The target is FK506-binding protein 1 from Aspergillus oryzae, a member of the FKBP family of prolyl isomerases. The site is a pocket lined with aromatic and aliphatic side chains and rimmed by loops bearing positive charges.

The target sequence is: MGVERKIITRGSGPSPASGDKVSIHYTGWIYDPKKANKGFQGKQFDSSRSPGRGPLVVNIGQGKVIKGWDEGVMQMSLGEKSTLTITPDYGYGDKAAGKIPANSTLIFEVELLKIN

The starting design, a helical minibinder of 93 residues, is: MSEEEILEELKELVREFVDDFLGRPQPISEKFYDRIKEYEEYVDEKAETPEEAFEVFKKLVKYIKEKLPEMYENFKKHIEEAKKKMEELLKKL

Predicted starting complex, target first:
Amino acid sequence: MGVERKIITRGSGPSPASGDKVSIHYTGWIYDPKKANKGFQGKQFDSSRSPGRGPLVVNIGQGKVIKGWDEGVMQMSLGEKSTLTITPDYGYGDKAAGKIPANSTLIFEVELLKIN
Amino acid sequence: MSEEEILEELKELVREFVDDFLGRPQPISEKFYDRIKEYEEYVDEKAETPEEAFEVFKKLVKYIKEKLPEMYENFKKHIEEAKKKMEELLKKL
């Protein structure tokens, strides 16, 4: 299944192509099936909005981010805010990453701020 | 705060820094992951003073800057905030 995108706020511009430089604000949570009333948002593990942080700047579609981002962000339009629900095989797989347990489904709220 | 309390706070700050860095949506190879964890483990298990823990943190930052420069640039503000918090703790000595 991989990545499922749900639009929160529609964008009004183009979508990024593979290789484009994108600027993204995001927050990530571990998926928690018991939190349906909170969009399944479990423990927060990362946010670009935290103090001392800023948008992630990366070339998309190039394997420089987890697979769910490469596929999900290229579907977004400029200015869009969306939820990406990412299965482990499109995330970190069977290995832990910092506070993220192995085999975690991830929920990201992502906002596409800039293309190039 | 006692020196021992300050050391434990610095260990926690290093641990949180490493967790934040490794949990970013930008994966790194196992080689770099393992090396970064070695810095964290040294602080947790071997650092005996707050000054030593901070020196090891600075070596970790230098390693990231040299080996993972793109990720360093994306994380630069967080690195500076973590360094500032540790420096403020050291002033309590």

Every structure and every judgment about binding here comes from computation, and none from experiment.

At the outset, a loop after the binder's first helix sets Pro25 against the target's Tyr26 and Trp69. Helices 1 and 2 meet the target loop carrying Ala97, Gly98 and Lys99, while helix 4 runs past the target's Gly52, Arg53, Val57 and Lys64. Each mutant is made from the working design, the best so far, and is judged against it.

The first mutant changes histidine 78 to phenylalanine and is predicted to diminish binding. His78, in helix 4, lies against the target's Arg53 and shares a backbone hydrogen bond with Gly52. With phenylalanine, the model cannot place the binder reliably, which suggests that an aromatic ring alone is not enough here.

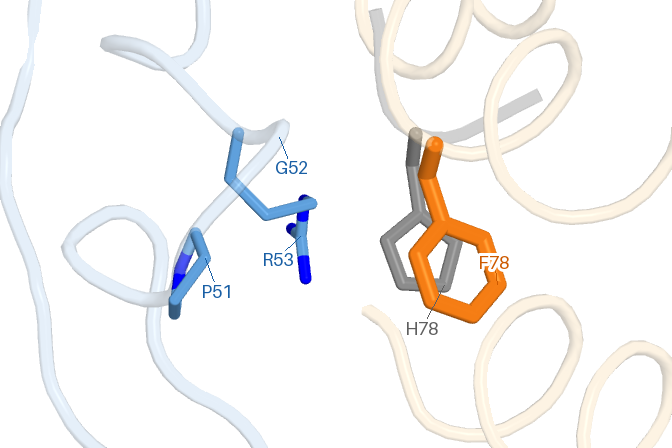
Histidine 78 to phenylalanine, with the old side chain in gray, the new one in orange, and the target's Pro51, Gly52 and Arg53 in blue. Here and below, any dashes link polar atoms that lie close in one sampled model; the description keeps to bonds found in a majority of the models.

Swapping tyrosine 33 to serine together with glutamate 70 to leucine is computed to be strongly unfavorable. Tyr33, in helix 2, rests on the target's Ala97 and hydrogen-bonds to the Gly98 backbone, while Glu70, in helix 4, forms a salt bridge with the target's Lys64. Serine lacks the reach and leucine the charge for those jobs. The mutant's placement is uncertain, and the blame cannot be divided between the swaps.

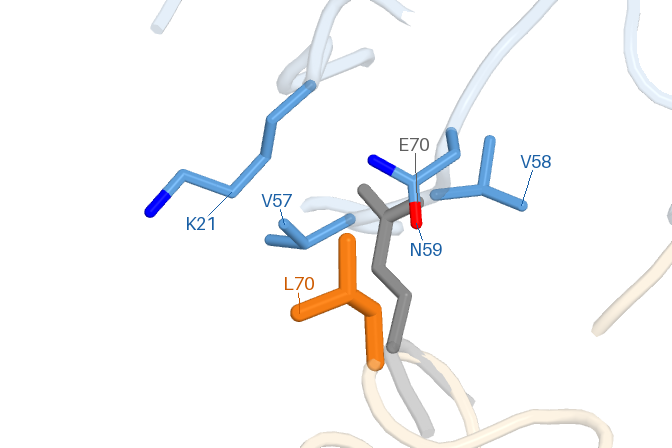
Glutamate 70 to leucine, with the old binder laid onto the new pose and the target's Lys21, Val57, Val58 and Asn59 drawn.

With glutamate 70 to methionine alone, predicted affinity falls sharply. Methionine is long and flexible but has no charge to pair with the target's Lys64, and no dependable pose emerges. The salt bridge probably helps to orient the starting binder.

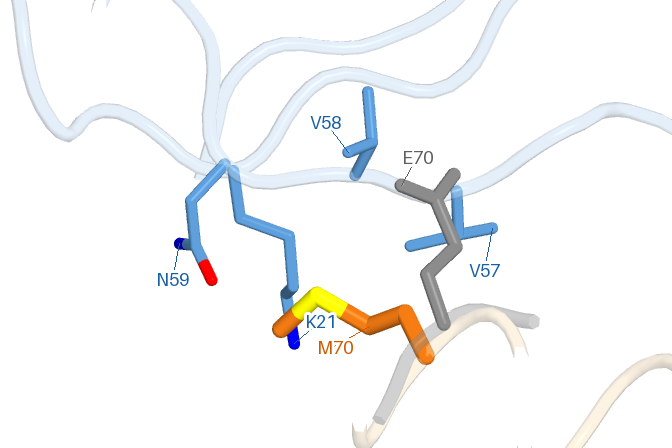
Glutamate 70 to methionine, with the old binder superimposed on the new pose alongside the target's Lys21, Val57, Val58 and Asn59.

In helix 1, changing leucine 22 to glycine is expected to hurt. Leu22 only grazes the target's Ala97 and Gly98, so lost contact hardly explains why the docking becomes uncertain. Glycine may loosen the end of the helix that leads into the pocket-binding loop.

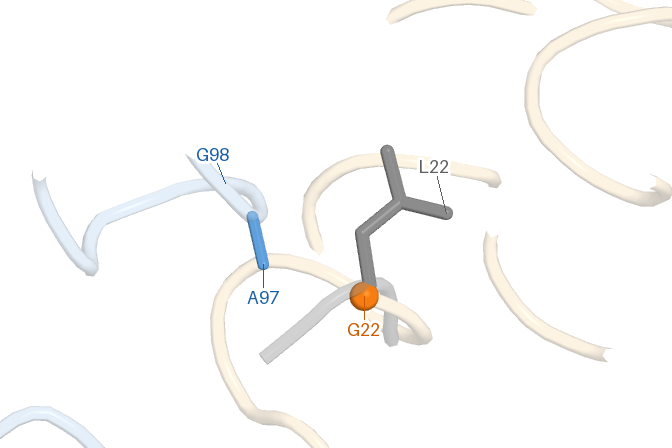
Leucine 22 to glycine, shown with the target's Ala97 and Gly98.

A mutant taking histidine 78 to serine is less likely to bind, by the model. Its pose is too doubtful to read contacts from, but serine is presumably too small to lie along the target's Arg53 as the histidine ring does.

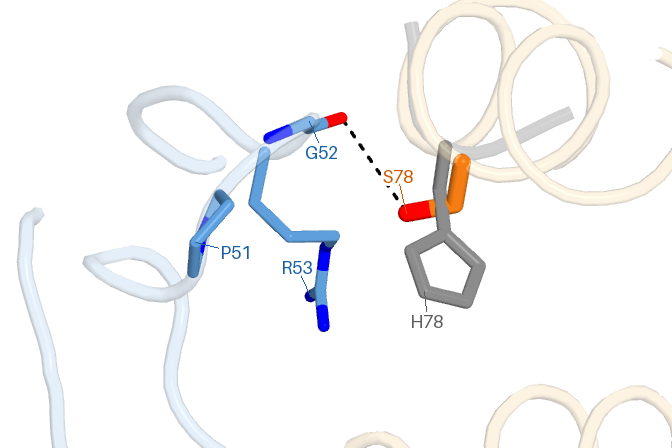
Histidine 78 to serine, shown with the target's Pro51, Gly52 and Arg53.

Swapping proline 27 to arginine together with histidine 78 to tyrosine is predicted to boost binding greatly. In the binder's loop, Pro27 touches the target's Val65, Ile66 and Tyr92. Arg27 gives up Tyr92 but extends along Gly63 through Ile66 and makes a backbone hydrogen bond with Lys64, plausibly using the amide hydrogen that proline lacks. Tyr78 stays against the target's Arg53, although in this structure its backbone bond to Gly52 is missing and the binder's Glu81 no longer touches that glycine. Like histidine, tyrosine combines a ring with a polar group, which may suit this rim. Neither swap can be credited separately, and both enter the working design.

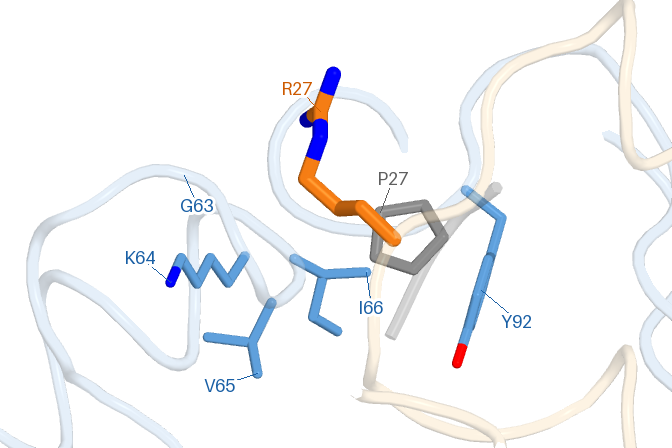
Proline 27 to arginine, shown with the target's Gly63, Lys64, Val65, Ile66 and Tyr92.

On changing arginine 24 to serine, predicted affinity rises. Arg24, in the same loop, holds a positive charge close to the target's Arg53. Serine removes that charge while keeping the backbone hydrogen bond to the target's Tyr92, so relief of repulsion is the likely explanation. Ser24 is carried forward.

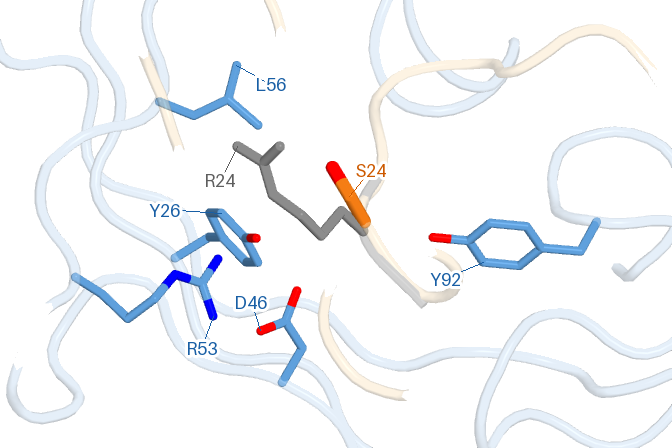
Arginine 24 to serine, among the target's Tyr26, Asp46, Arg53, Leu56 and Tyr92.

The pairing of lysine 62 to glutamate with asparagine 74 to glutamine is computed to be unfavorable. Position 62, in helix 3, has no lasting contact with the target in either form. In helix 4, Asn74 hydrogen-bonds to the target's Val57 backbone, and the longer Gln74 also reaches the backbone of Gly54 and Pro55 and touches Leu56. Other contacts shift both ways: the binder's Asp19 and Arg27 gain a little, while Tyr33 loses its bond to the target's Gly98 and Tyr78 eases off Gly52. Added hydrogen bonds evidently do not guarantee a gain, though either swap could be responsible.

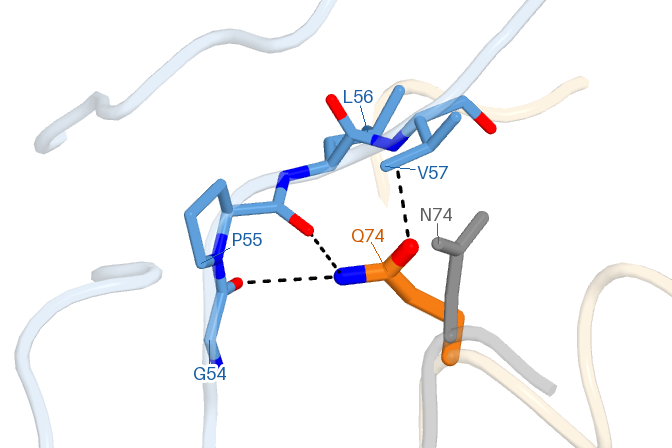
Asparagine 74 to glutamine, shown with the target's Gly54, Pro55, Leu56 and Val57.

In helix 2, swapping glutamate 30 to lysine is expected to hurt badly. Glu30 forms a salt bridge with the target's Lys95 in the working design. Reversing the charge probably turns attraction into repulsion, and the model no longer settles on a binding mode.

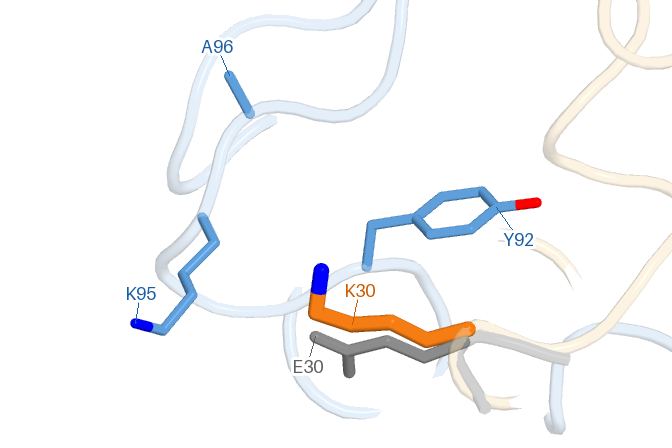
Glutamate 30 to lysine, with the old binder laid onto the new pose and the target's Tyr92, Lys95 and Ala96 drawn.

Glutamate 70 to leucine, now made on its own, is predicted to diminish binding. The salt bridge to the target's Lys64 disappears, and leucine finds no stable partner. The binder does stay docked, with its Tyr33 and Asp34 picking up the target's Lys95, but this apparently fails to make up the loss.

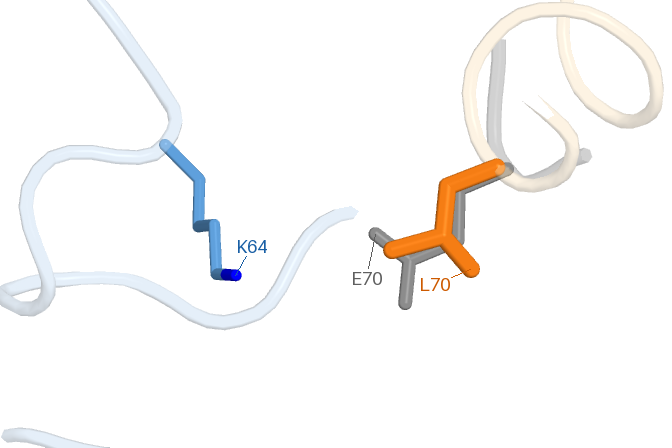
Glutamate 70 to leucine, shown with the target's Lys64.

With tyrosine 78 to aspartate, predicted affinity falls steeply. In the current working design, Tyr78 lies against the target's Gly52 and Arg53 and has the backbone bond to Gly52. Aspartate keeps that bond and still touches Arg53, but the packing on Gly52 goes, as does the contact between the binder's Pro25 and the target's Phe108. These changes seem small for so large an effect. Taken with the earlier swaps here, they suggest that a polar ring serves better beside Arg53 than even an opposite charge.

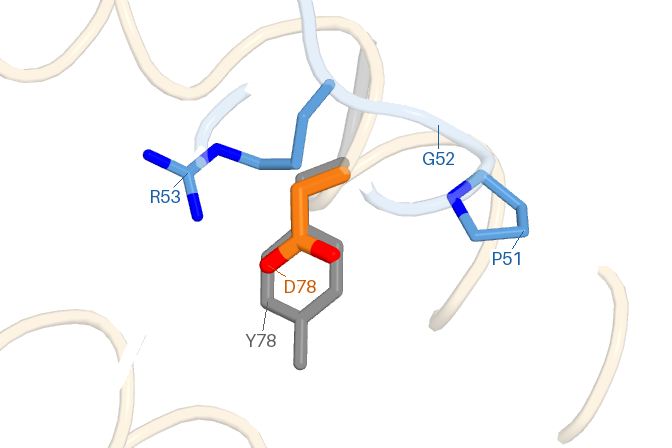
Tyrosine 78 to aspartate, shown with the target's Pro51, Gly52 and Arg53.

Changing leucine 22 to histidine leaves the design less likely to bind, by the model. Histidine brushes the target's Ala97 and Gly98 much as leucine does, and just reaches Tyr92. Nearby, the target's Lys99 trades the binder's Asp19 for Glu16, while Pro25 loses the target's Phe108 and Tyr33 its bond to Ala96. Since glycine also fares poorly, leucine may matter for holding this part of the binder in shape.

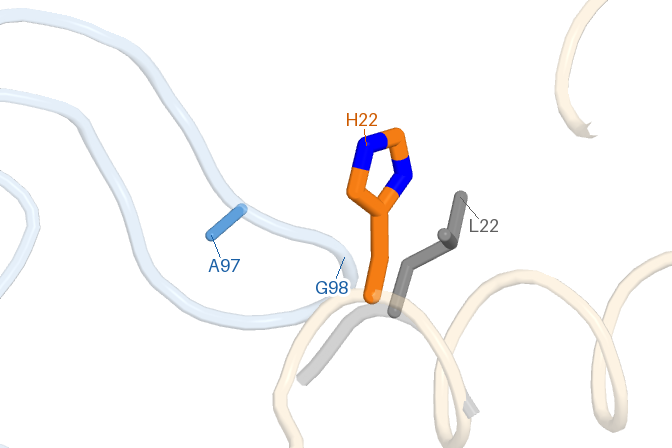
Leucine 22 to histidine, shown with the target's Ala97 and Gly98.

The swap of serine 24 to aspartate is computed to be unfavorable. Aspartate keeps the backbone bond to the target's Tyr92 and adds a salt bridge with Arg53 and a hydrogen bond to Tyr26, but it also comes close to the negative Asp46. The binder's Tyr33 meanwhile loses its hold on Ala97 and Gly98. With target charges of both signs nearby, arginine and aspartate each meet a like charge, which may be why neutral serine is preferred.

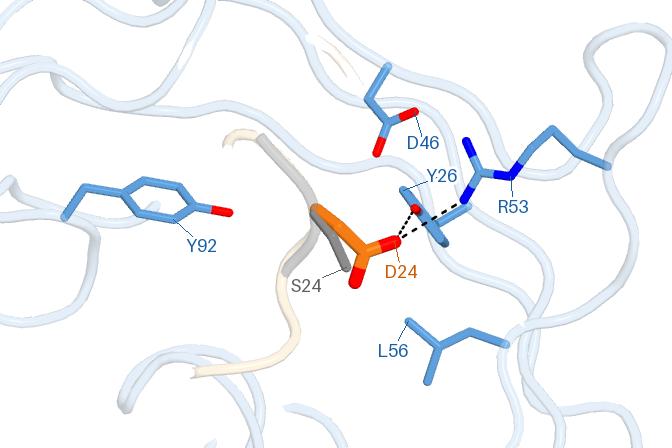
Serine 24 to aspartate, among the target's Tyr26, Asp46, Arg53, Leu56 and Tyr92.

In helix 1, changing aspartate 19 to asparagine leaves predicted affinity essentially unchanged. Asp19 leans on the target's Lys99, and asparagine does the same while also touching Gly98. The negative charge seems dispensable, but with no clear gain the working design keeps aspartate.

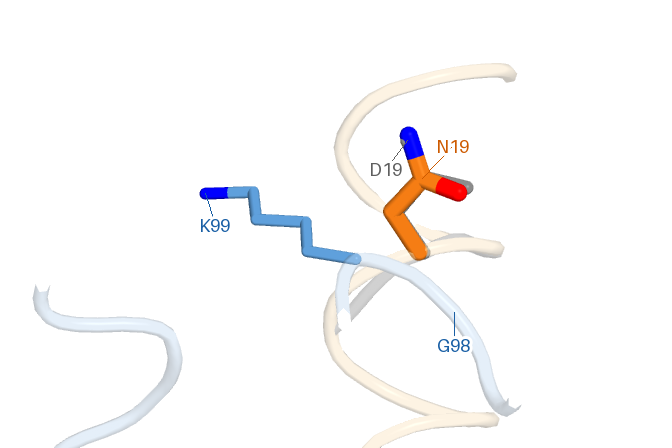
Aspartate 19 to asparagine, shown with the target's Gly98 and Lys99.

Swapping proline 25 to methionine is predicted to diminish binding severely. Pro25 nestles among the target's Tyr26, Leu56, Trp69 and Phe108, with a backbone hydrogen bond to Ile66. The mutant yields no convincing complex. Methionine is hydrophobic too, so the likely requirement is proline's compact ring, which can both fit the pocket and stiffen the loop.

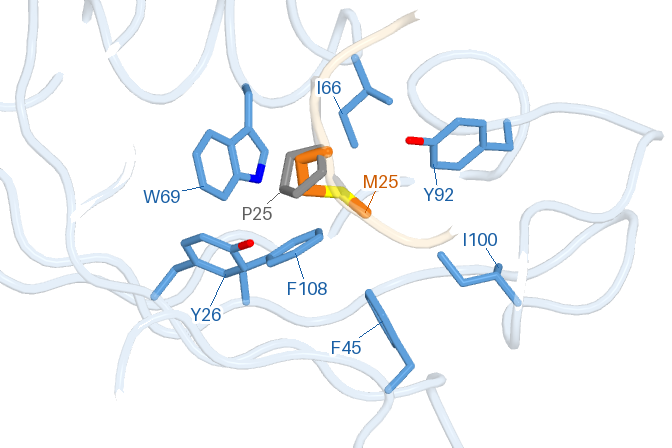
Proline 25 to methionine, among the target's Tyr26, Phe45, Ile66, Trp69, Tyr92, Ile100 and Phe108.

Changing aspartate 19 to glutamine is expected to help. Both residues rest against the target's Lys99, so the contacts do not explain the gain. Because asparagine also removes the charge yet makes little difference, glutamine's extra length or its greater liking for helices may be what counts. Gln19 joins the working design.

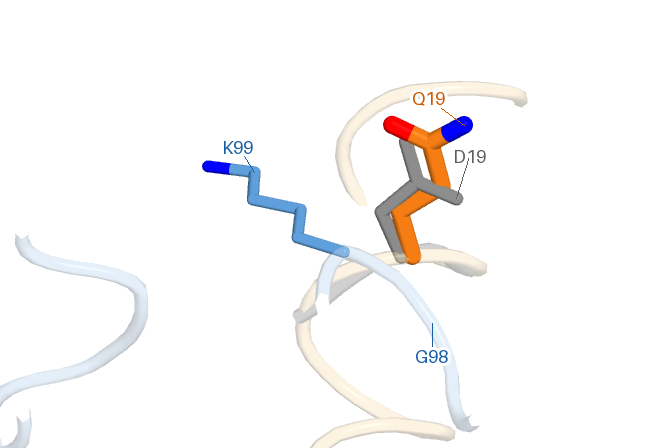
Aspartate 19 to glutamine, shown with the target's Gly98 and Lys99.

The best design of the run therefore carries aspartate 19 to glutamine, arginine 24 to serine, proline 27 to arginine and histidine 78 to tyrosine. It is predicted to bind far better than the starting design, and its interface is modelled with confidence.

Its sequence is: MSEEEILEELKELVREFVQDFLGSPQRISEKFYDRIKEYEEYVDEKAETPEEAFEVFKKLVKYIKEKLPEMYENFKKYIEEAKKKMEELLKKL

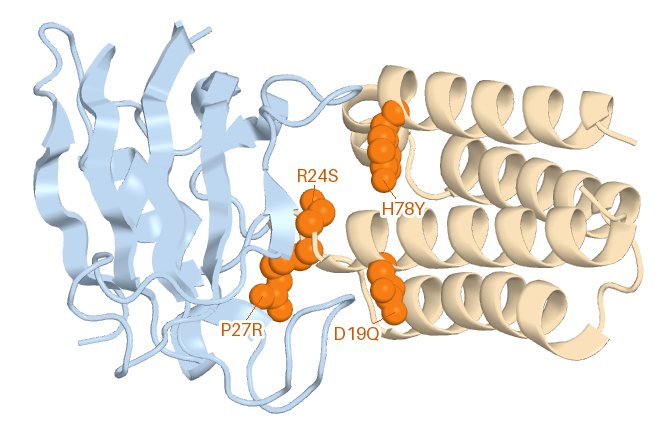
The whole final complex, with the target in pale blue, the binder in pale orange and the side chains that differ from the start as orange spheres.

Against this target, the predictions favor a binder loop that seats Pro25 in the aromatic pocket and makes backbone hydrogen bonds to the target's Lys64, Ile66 and Tyr92. Binder position 24 does best small and neutral, given the target's Asp46 and Arg53 nearby. Arg27 and Tyr78 are favored as a pair, the first running along the target's Lys64 to Ile66 and the second offering a polar ring to Arg53. Around the rim, the model prefers glutamates at binder positions 30 and 70, facing the target's Lys95 and Lys64, along with glutamine at 19 and leucine at 22. The binder's Tyr33 and Asn74 bond to the target's backbone, though neither is tested alone. The predictions argue against replacing the pocket proline, putting a charge at 24, removing or reversing the charge of those glutamates, using glycine or histidine at 22, and placing a small, acidic or purely nonpolar side chain at 78.